Target, the DNA/RNA-binding protein Alba from Candidatus Bathyarchaeota archaeon: MGSQLDTIKVGKKEVWAYVTACITSFNSGCKELTIRARGDAISKAVDVVNSLERSFLKKIDIKDIKISSDELEDGDKKIWKSAIEIRIAIS

Starting binder, a 116-residue nanobody: EVQLQASGGGLVQAGGSLRLSCAASRSLSSFPRLGWYRQAPGKQRELVASIFPGGVTEYPDSVKGRFAISRDNAENTVYLQMNSLKPEDTAVYYCNTFDYPNRDFWGQGTQVTVSS

Structure prediction before any mutation:
């Protein structure tokens, strides 16, 4: 049985922290993960997936990539942020 | 740019041990992931050890339990301890790091020959 969390939300940590989290989840039995990021973190999310592909023992398959505009609240108004979800699996 | 120099290879009898070293021209603290690869004649290069932040390590089944990767940031060196060596471990061993999206950095290889 894999990790209860199948989503890794990319934020302020460095790329290799997120790569290590992915590896730990896969080594715990998880077969599929979703990498999610908003705004400035989107580029980092792509870096995480690419770095994982080059450094992990098992082949990483990119199953799906979704882009969106997330509606968020900022005080009493709504704002939108660009978002990405990258669904990856080991094979 | 970082230059990597692998050393410590040689001839050893089966069942023996070797410790490979890979010295870096710059601080290894800028390269959180480090790896060792090997290539035997006529075969594809293969990963034999990786070390990630927090001390997380990965090894293929062919060397798991026999090889151990470690790093010493103060000495700018990564090591590969190889125990219970077998003739099939004979290969040129390379150390590697990369800093995506730029490119890989590879060391010169060091020959390991395991006699039966």
């Amino acid at each position: 049985m894999g990790s209860q969390l199948d989503t890794i939300k990319v934020g302020k940590k460095e790329v290799w922290a997120y790569v290590t989290a992915c590896i730990t989840s896969f080594n715990s039995g998880c077969k599929e993960l979703t990498i999610r990021a908003r705004g400035d973190a989107i580029s980092k999310a792509v870096d995480v997936v690419n770095s994982l592909e080059r450094s992990f023992l098992k082949k990483i398959d990119i199953k799906d990539i979704k882009i969106s505009s997330d509606e968020l609240e900022d005080g009493d108004k709504k704002i939108w942020k660009s978002a990405i979800e990258i669904r990856i699996a080991i094979s | 740019e970082v230059q990597l120099q692998a050393s410590g290879g040689g001839l050893v009898q089966a069942g023996g041990s070797l410790r490979l070293s890979c010295a870096a021209s710059r601080s290894l603290s800028s390269f959180p992931r480090l790896g060792w690869y090997r290539q035997a004649p006529g075969k594809q290069r293969e990963l034999v050890a990786s070390i990630f932040p927090g001390g997380v390590t990965e090894y293929p089944d062919s060397v798991k339990g026999r090889f151990a990767i470690s790093r010493d940031n103060a000495e700018n060196t990564v090591y590969l301890q190889m125990n219970s060596l077998k003739p099939e471990d004979t290969a040129v061993y390379y150390c590697n790091t990369f800093d995506y999206p730029n490119r890989d950095f590879w060391g010169q290889g060091t020959q390991v020959t395991v006699s039966s």

The site on the target was mostly helical. One stretch presented Val15, Trp16, Val19, Thr20, Ile23, Thr24 and Asn27, and another Asp47, Ser51, Arg54, Ser55 and Phe56, with Leu57 in a loop and Ile90 on a strand. Numbering is sequential along each chain and follows no antibody scheme. Every structure and binding outcome here was computed, not measured. Each trial made replacements in the baseline, the best binder up to that point.

Trial 1, Arg33→Val + Glu58→Val, was predicted to be deleterious. In the baseline, Arg33 of CDR1 lay against target Trp16 and Ser55, while Glu58 of CDR2 touched target Ile23, Phe56 and Leu57 and hydrogen-bonded to Asn27. The variant could not be placed reliably; the valines may have been too short to keep those contacts.

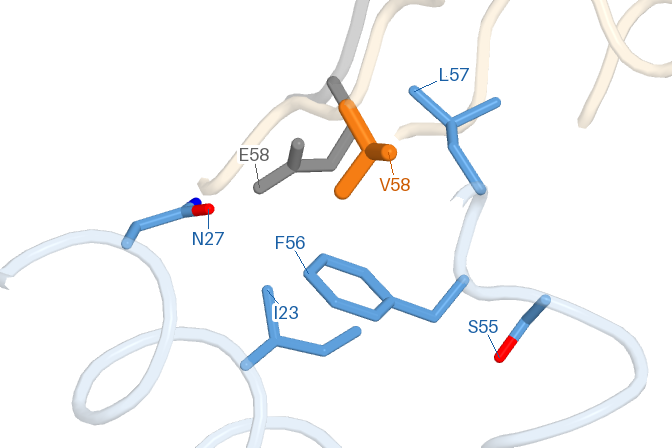
Glu58→Val, with the old side chain gray, the new one orange, and target residues, including Ile23, Asn27 and Phe56, blue. Throughout, dashed lines are the polar contacts of just the one model drawn; only those that persist from model to model count as bonds in the text.

Trial 2, Arg33→Tyr + Phe52→Leu + Pro53→Val, was predicted to be about neutral and was not kept. Tyr33 retained the arginine's partners. In CDR2, Leu52 kept target Trp16 and Ile23 but traded Val19 and Ser55 for Thr20, and Val53 only grazed target Trp16 and Thr20, where proline had rested on Trp16.

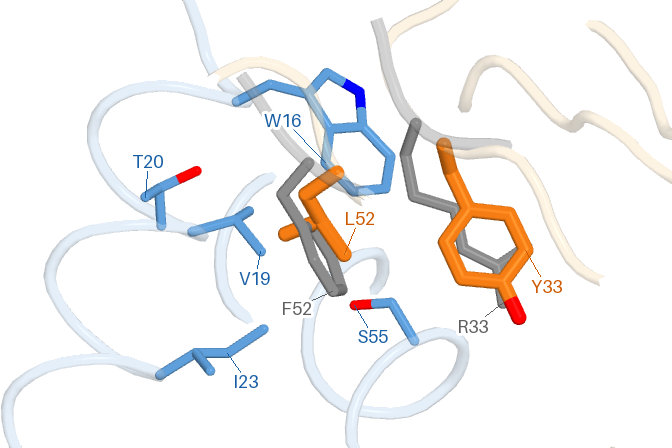
Phe52→Leu + Arg33→Tyr near target Trp16, Val19, Ile23 and Ser55.

With Pro53→Phe + Glu58→Trp in trial 3, predicted affinity rose sharply, giving a new baseline. Phe53 stayed on target Trp16, and Trp58 covered target Ile23 and Phe56 without the glutamate's hydrogen bond. Binder framework residues Tyr37 and Arg45 took over from Leu47 against target Leu57, and Tyr37 bonded to the backbone of target Ser55. An indole plausibly suited this nonpolar patch better than a carboxylate, although neither replacement was tested alone.

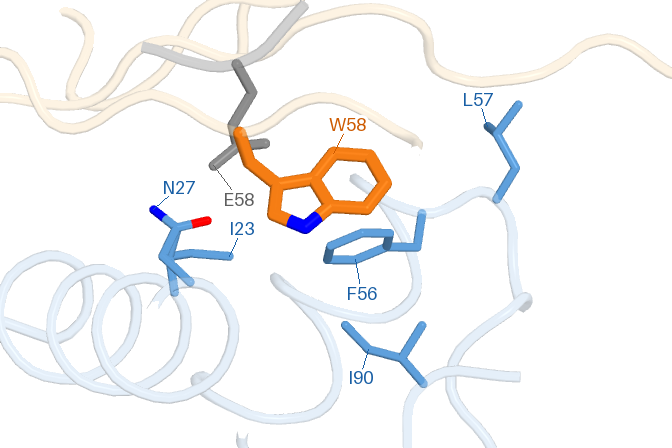
Glu58→Trp among target Ile23, Asn27, Phe56, Leu57 and Ile90.

Trial 4, Phe52→Leu + Asn102→Gly, was far inferior by the score. Position 52 kept target Val19 but exchanged Ile23 for Thr20. In CDR3, Gly102 lost the backbone hydrogen bond that Asn102 had made with target Arg54. Either the missing ring or a looser loop could have been responsible.

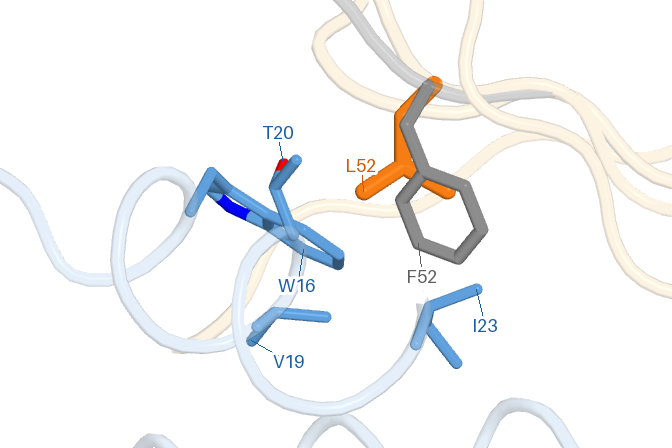
Phe52→Leu beside target Trp16, Val19, Thr20 and Ile23.

In trial 5, Ser50→Leu + Asp104→Arg was predicted to destabilize the complex. Leu50 gave CDR2 new contacts with target Ser55 and Phe56, but Arg104 in CDR3 replaced a salt bridge to target Arg54 with a nearby positive charge. Repulsion probably outweighed the added packing.

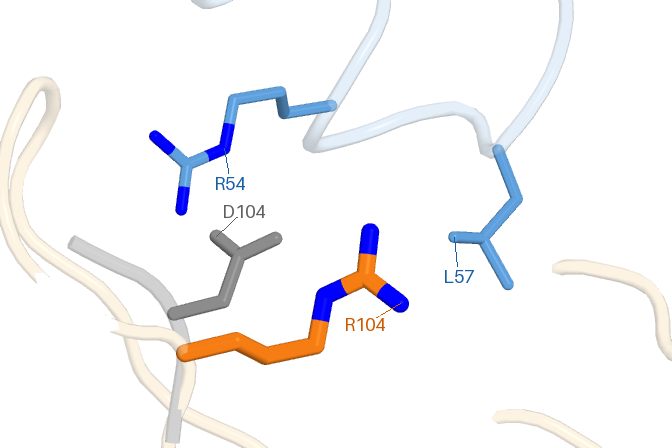
Asp104→Arg with target Arg54 and Leu57.

Trial 6, Phe52→Tyr, was predicted to be beneficial and was carried forward. The ring remained against target Val19 and Ile23 and now also met Thr20. Tyrosine appeared to preserve the nonpolar fit while extending it toward a partly polar neighbour, though no new hydrogen bond was seen.

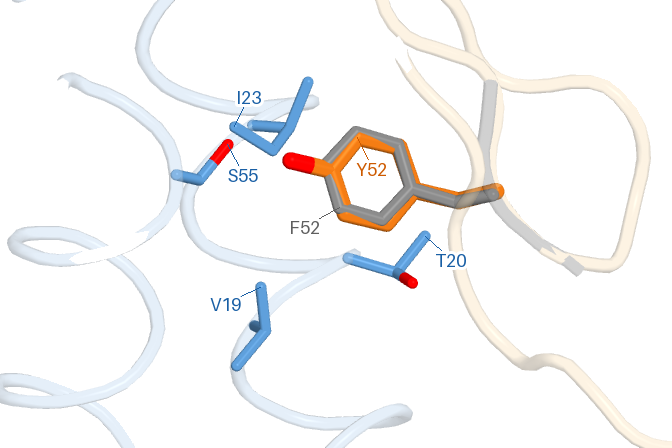
Phe52→Tyr beside target Val19, Thr20, Ile23 and Ser55.

Trial 7 made Pro32→Val + Phe98→Leu, and predicted affinity fell steeply. Pro32 in CDR1 had rested on target Trp16, and Phe98 in CDR3 had spanned target Ser51, Arg54 and Ser55. No dependable binding geometry emerged, and the loss of proline's rigidity could not be separated from that of the aromatic ring.

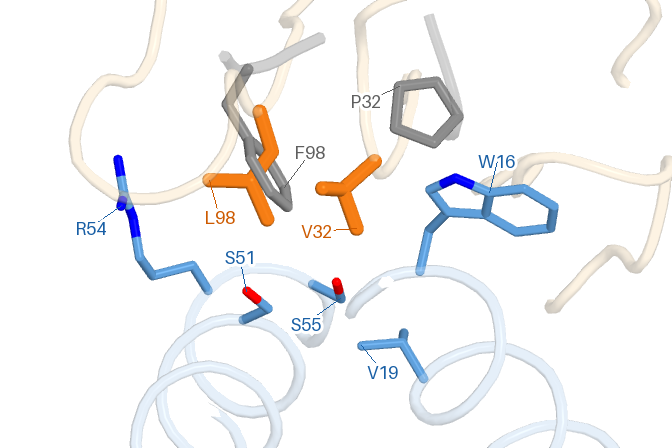
Phe98→Leu + Pro32→Val near target Trp16, Ser51, Arg54 and Ser55.

Tyr52→Leu + Tyr100→Phe, in trial 8, was predicted to be strongly deleterious. Tyr52 had covered target Val19, Thr20 and Ile23, while Tyr100 in CDR3 had touched target Val15 and hydrogen-bonded to Asp47. The replacements removed a ring at one position and a hydroxyl at the other, and the binder's placement became uncertain.

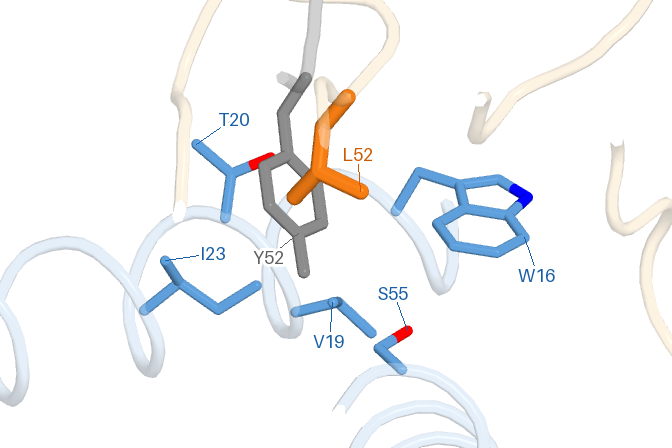
Tyr52→Leu with target Trp16, Val19, Thr20 and Ile23.

Trial 9, Phe53→Pro + Asp104→Glu, was superior by the score and became the baseline. Phe53 had by then only brushed target Thr20, and the restored proline lightly touched target Trp16 and Thr20. Glu104 had no persistent partner in this model, whereas aspartate had met target Arg54, and binder Arg33 lost a hydrogen bond to target Ser55. The contacts did not explain the gain.

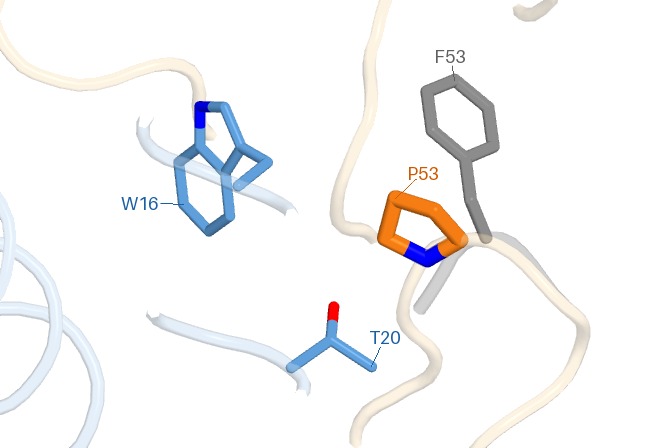
Phe53→Pro beside target Trp16 and Thr20.

In trial 10, Tyr52→Lys was predicted to destabilize the complex severely. Tyrosine had lain across target Trp16, Val19, Thr20 and Ile23, and the variant had no trustworthy bound arrangement. A flexible, charged side chain was probably a poor match for that largely hydrophobic surface.

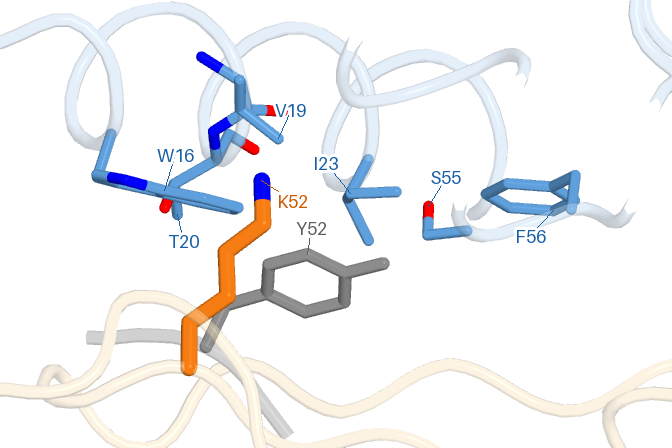
Tyr52→Lys, laid onto the earlier design's pose, near target Trp16, Val19, Thr20 and Ile23.

Trial 11 combined Arg33→Gln + Leu34→Asn + Tyr100→Pro; predicted affinity rose, and all three were kept. Gln33 hydrogen-bonded to target Ser55 in place of arginine's packing, while position 34 in CDR1 stayed out of steady contact. Pro100 met target Val15 and Trp16 instead of the tyrosine's polar partners, Asp47, Asn50, Ser51 and Arg54, and binder Pro101 also reached target Val15. The adjacent prolines may have formed a stiff nonpolar surface, but no replacement was isolated.

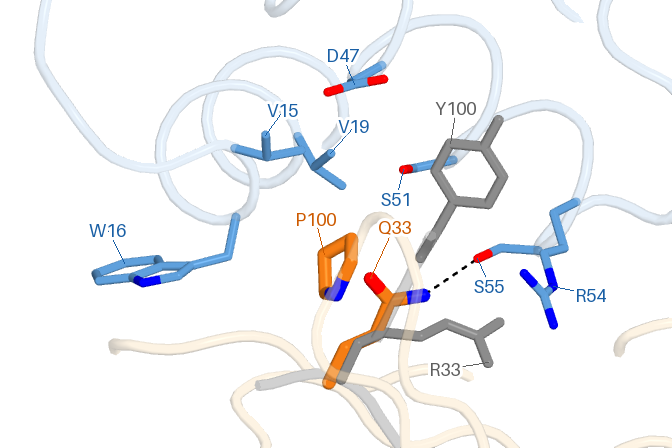
Tyr100→Pro + Arg33→Gln among target Val15, Trp16, Asp47 and Ser55.

Trial 12, Val56→Ile + Thr57→Ser + Pro101→Arg, was inferior by the score. In CDR2, Ile56 still touched target Thr20 and Ile23, and Ser57 kept the backbone hydrogen bond to target Asn27. Arg101, however, lost proline's contacts with target Val15 and Asp47, and binder Pro100 also left Val15. That made CDR3 the likelier source of the decline.

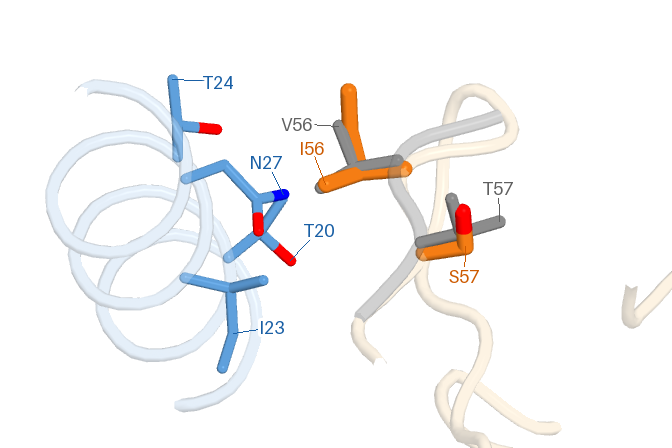
Val56→Ile + Thr57→Ser near target Thr20, Ile23, Thr24 and Asn27.

After Tyr52→Phe + Pro101→Gly in trial 13, predicted affinity fell greatly. Phe52 kept tyrosine's partners and added target Trp16, but Gly101 made no lasting contact, and binder Gln33 lost its bond to target Ser55. Glycine may have loosened CDR3, adding to the cost of reversing trial 6.

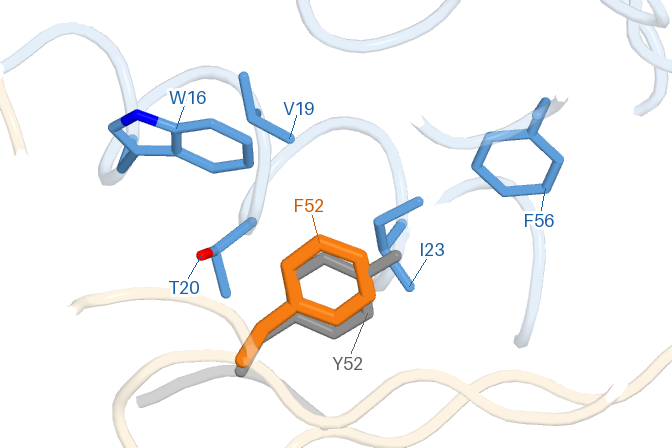
Tyr52→Phe with target Trp16, Val19, Thr20 and Ile23.

Trial 14, Tyr52→Asn, was predicted to be deleterious. Asparagine hydrogen-bonded to target Thr20 but gave up Val19 and Ile23. Farther away, binder Glu104 lost the salt bridge to target Arg54 present in this baseline. The new polar contact apparently did not repay the lost hydrophobic coverage.

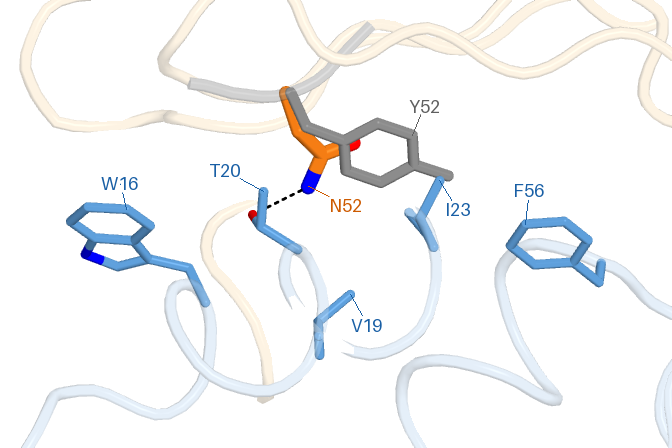
Tyr52→Asn beside target Val19, Thr20 and Ile23.

Trial 15, Val56→Arg + Thr57→Asn + Phe98→Tyr, was predicted to destabilize the complex greatly. Val56 had sat against target Thr20 and Ile23, Thr57 beside target Asn27, and Phe98 against target Ser51 and Arg54. A bulky charge at 56 or an extra hydroxyl at 98 might have fitted poorly, but the modelled complex was too uncertain to tell.

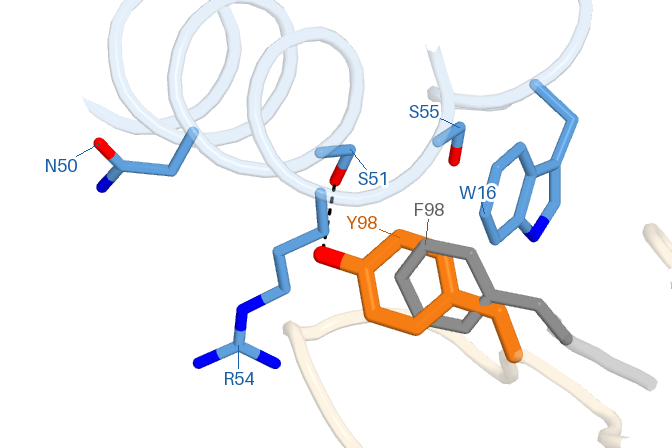
Phe98→Tyr near target Trp16, Ser51, Arg54 and Ser55.

Pro32→Ala + Trp58→Gln, in trial 16, proved far inferior by the score. Ala32 no longer reached target Trp16, and Gln58 kept target Phe56 but lost Ile90. Binder Gln33 and Tyr37 both lost their hydrogen bonds to target Ser55, whose backbone bonded to binder Tyr52 instead. The smaller side chains seemed to let the interface shift.

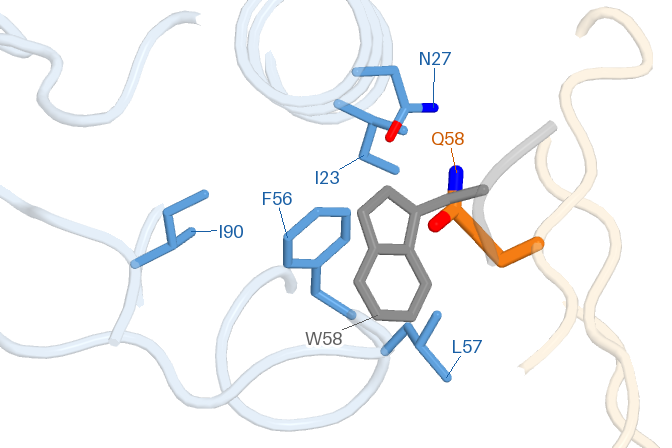
Trp58→Gln among target Ile23, Phe56, Leu57 and Ile90.

Trial 17 made Tyr52→Met + Pro53→Ile + Trp58→Tyr, and predicted affinity fell. All three positions kept their partners, and Met52 added target Trp16, although binder Tyr37 lost its packing against target Ser55. Such similar contacts offered little explanation for the decline.

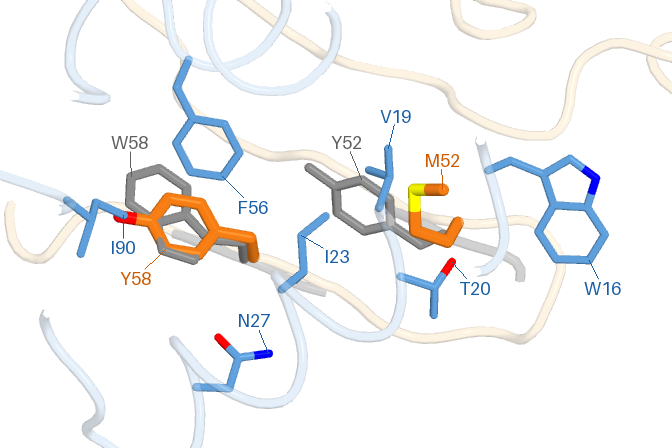
Tyr52→Met + Trp58→Tyr with target Trp16, Val19, Ile23, Phe56 and Ile90.

Trial 18, Tyr52→Lys + Thr57→Val, was predicted to be highly deleterious. No reliable pose showed whether position 57 kept its backbone bond to target Asn27. Lysine alone had been similarly damaging in trial 10, so exchanging the ring on target Val19 and Ile23 for a charge was probably sufficient.

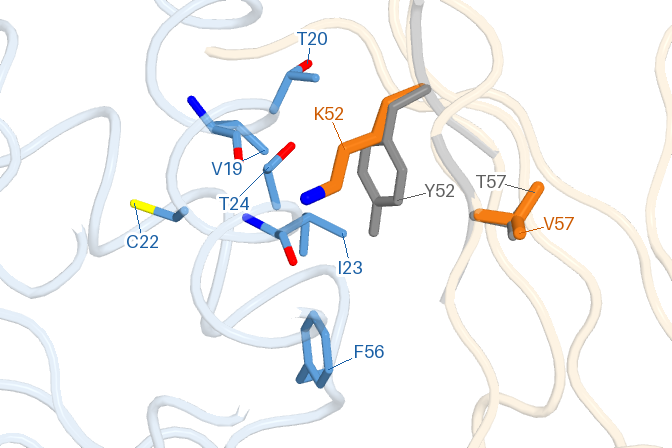
Tyr52→Lys + Thr57→Val, laid onto the earlier design's pose, near target Val19, Thr20, Ile23 and Thr24.

The best design was the baseline from trial 11, which differed from the start by Arg33→Gln + Leu34→Asn + Phe52→Tyr + Glu58→Trp + Tyr100→Pro + Asp104→Glu. It was far superior to the start by the score, and its interface was predicted with confidence.

Final binder: EVQLQASGGGLVQAGGSLRLSCAASRSLSSFPQNGWYRQAPGKQRELVASIYPGGVTWYPDSVKGRFAISRDNAENTVYLQMNSLKPEDTAVYYCNTFDPPNREFWGQGTQVTVSS

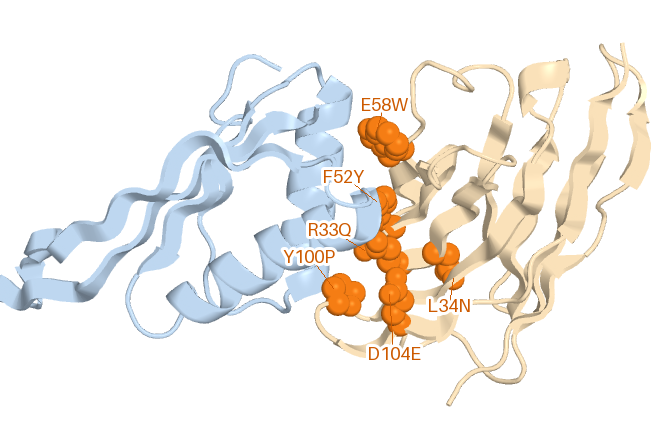
The whole final complex, with the target pale blue, the binder pale orange, and side chains that differ from the start as orange spheres.

Against this target, the predictions favored two aromatic anchors in CDR2: Tyr52 across target Val19, Thr20 and Ile23, and Trp58 on target Phe56 and Ile90. The evidence was clearest at 52, where tyrosine surpassed phenylalanine, asparagine and lysine in single replacements; other preferences came from combined changes. Compact nonpolar side chains filled out the interface, with Pro32 and Pro53 on target Trp16, Val56 on target Thr20 and Ile23, and Pro100 and Pro101 around target Val15, while Phe98 covered target Ser51 and Arg54. The favored polar contacts were hydrogen bonds from Gln33 and Tyr37 to target Ser55, a backbone bond from Thr57 to target Asn27, and an acid at 104 facing target Arg54. The predictions argued against lysine or a small polar residue at 52 and, less directly, against arginine at 56, 101 or 104, a smaller side chain at 58, glycine at 101 or 102, and replacing Pro32 or Phe98.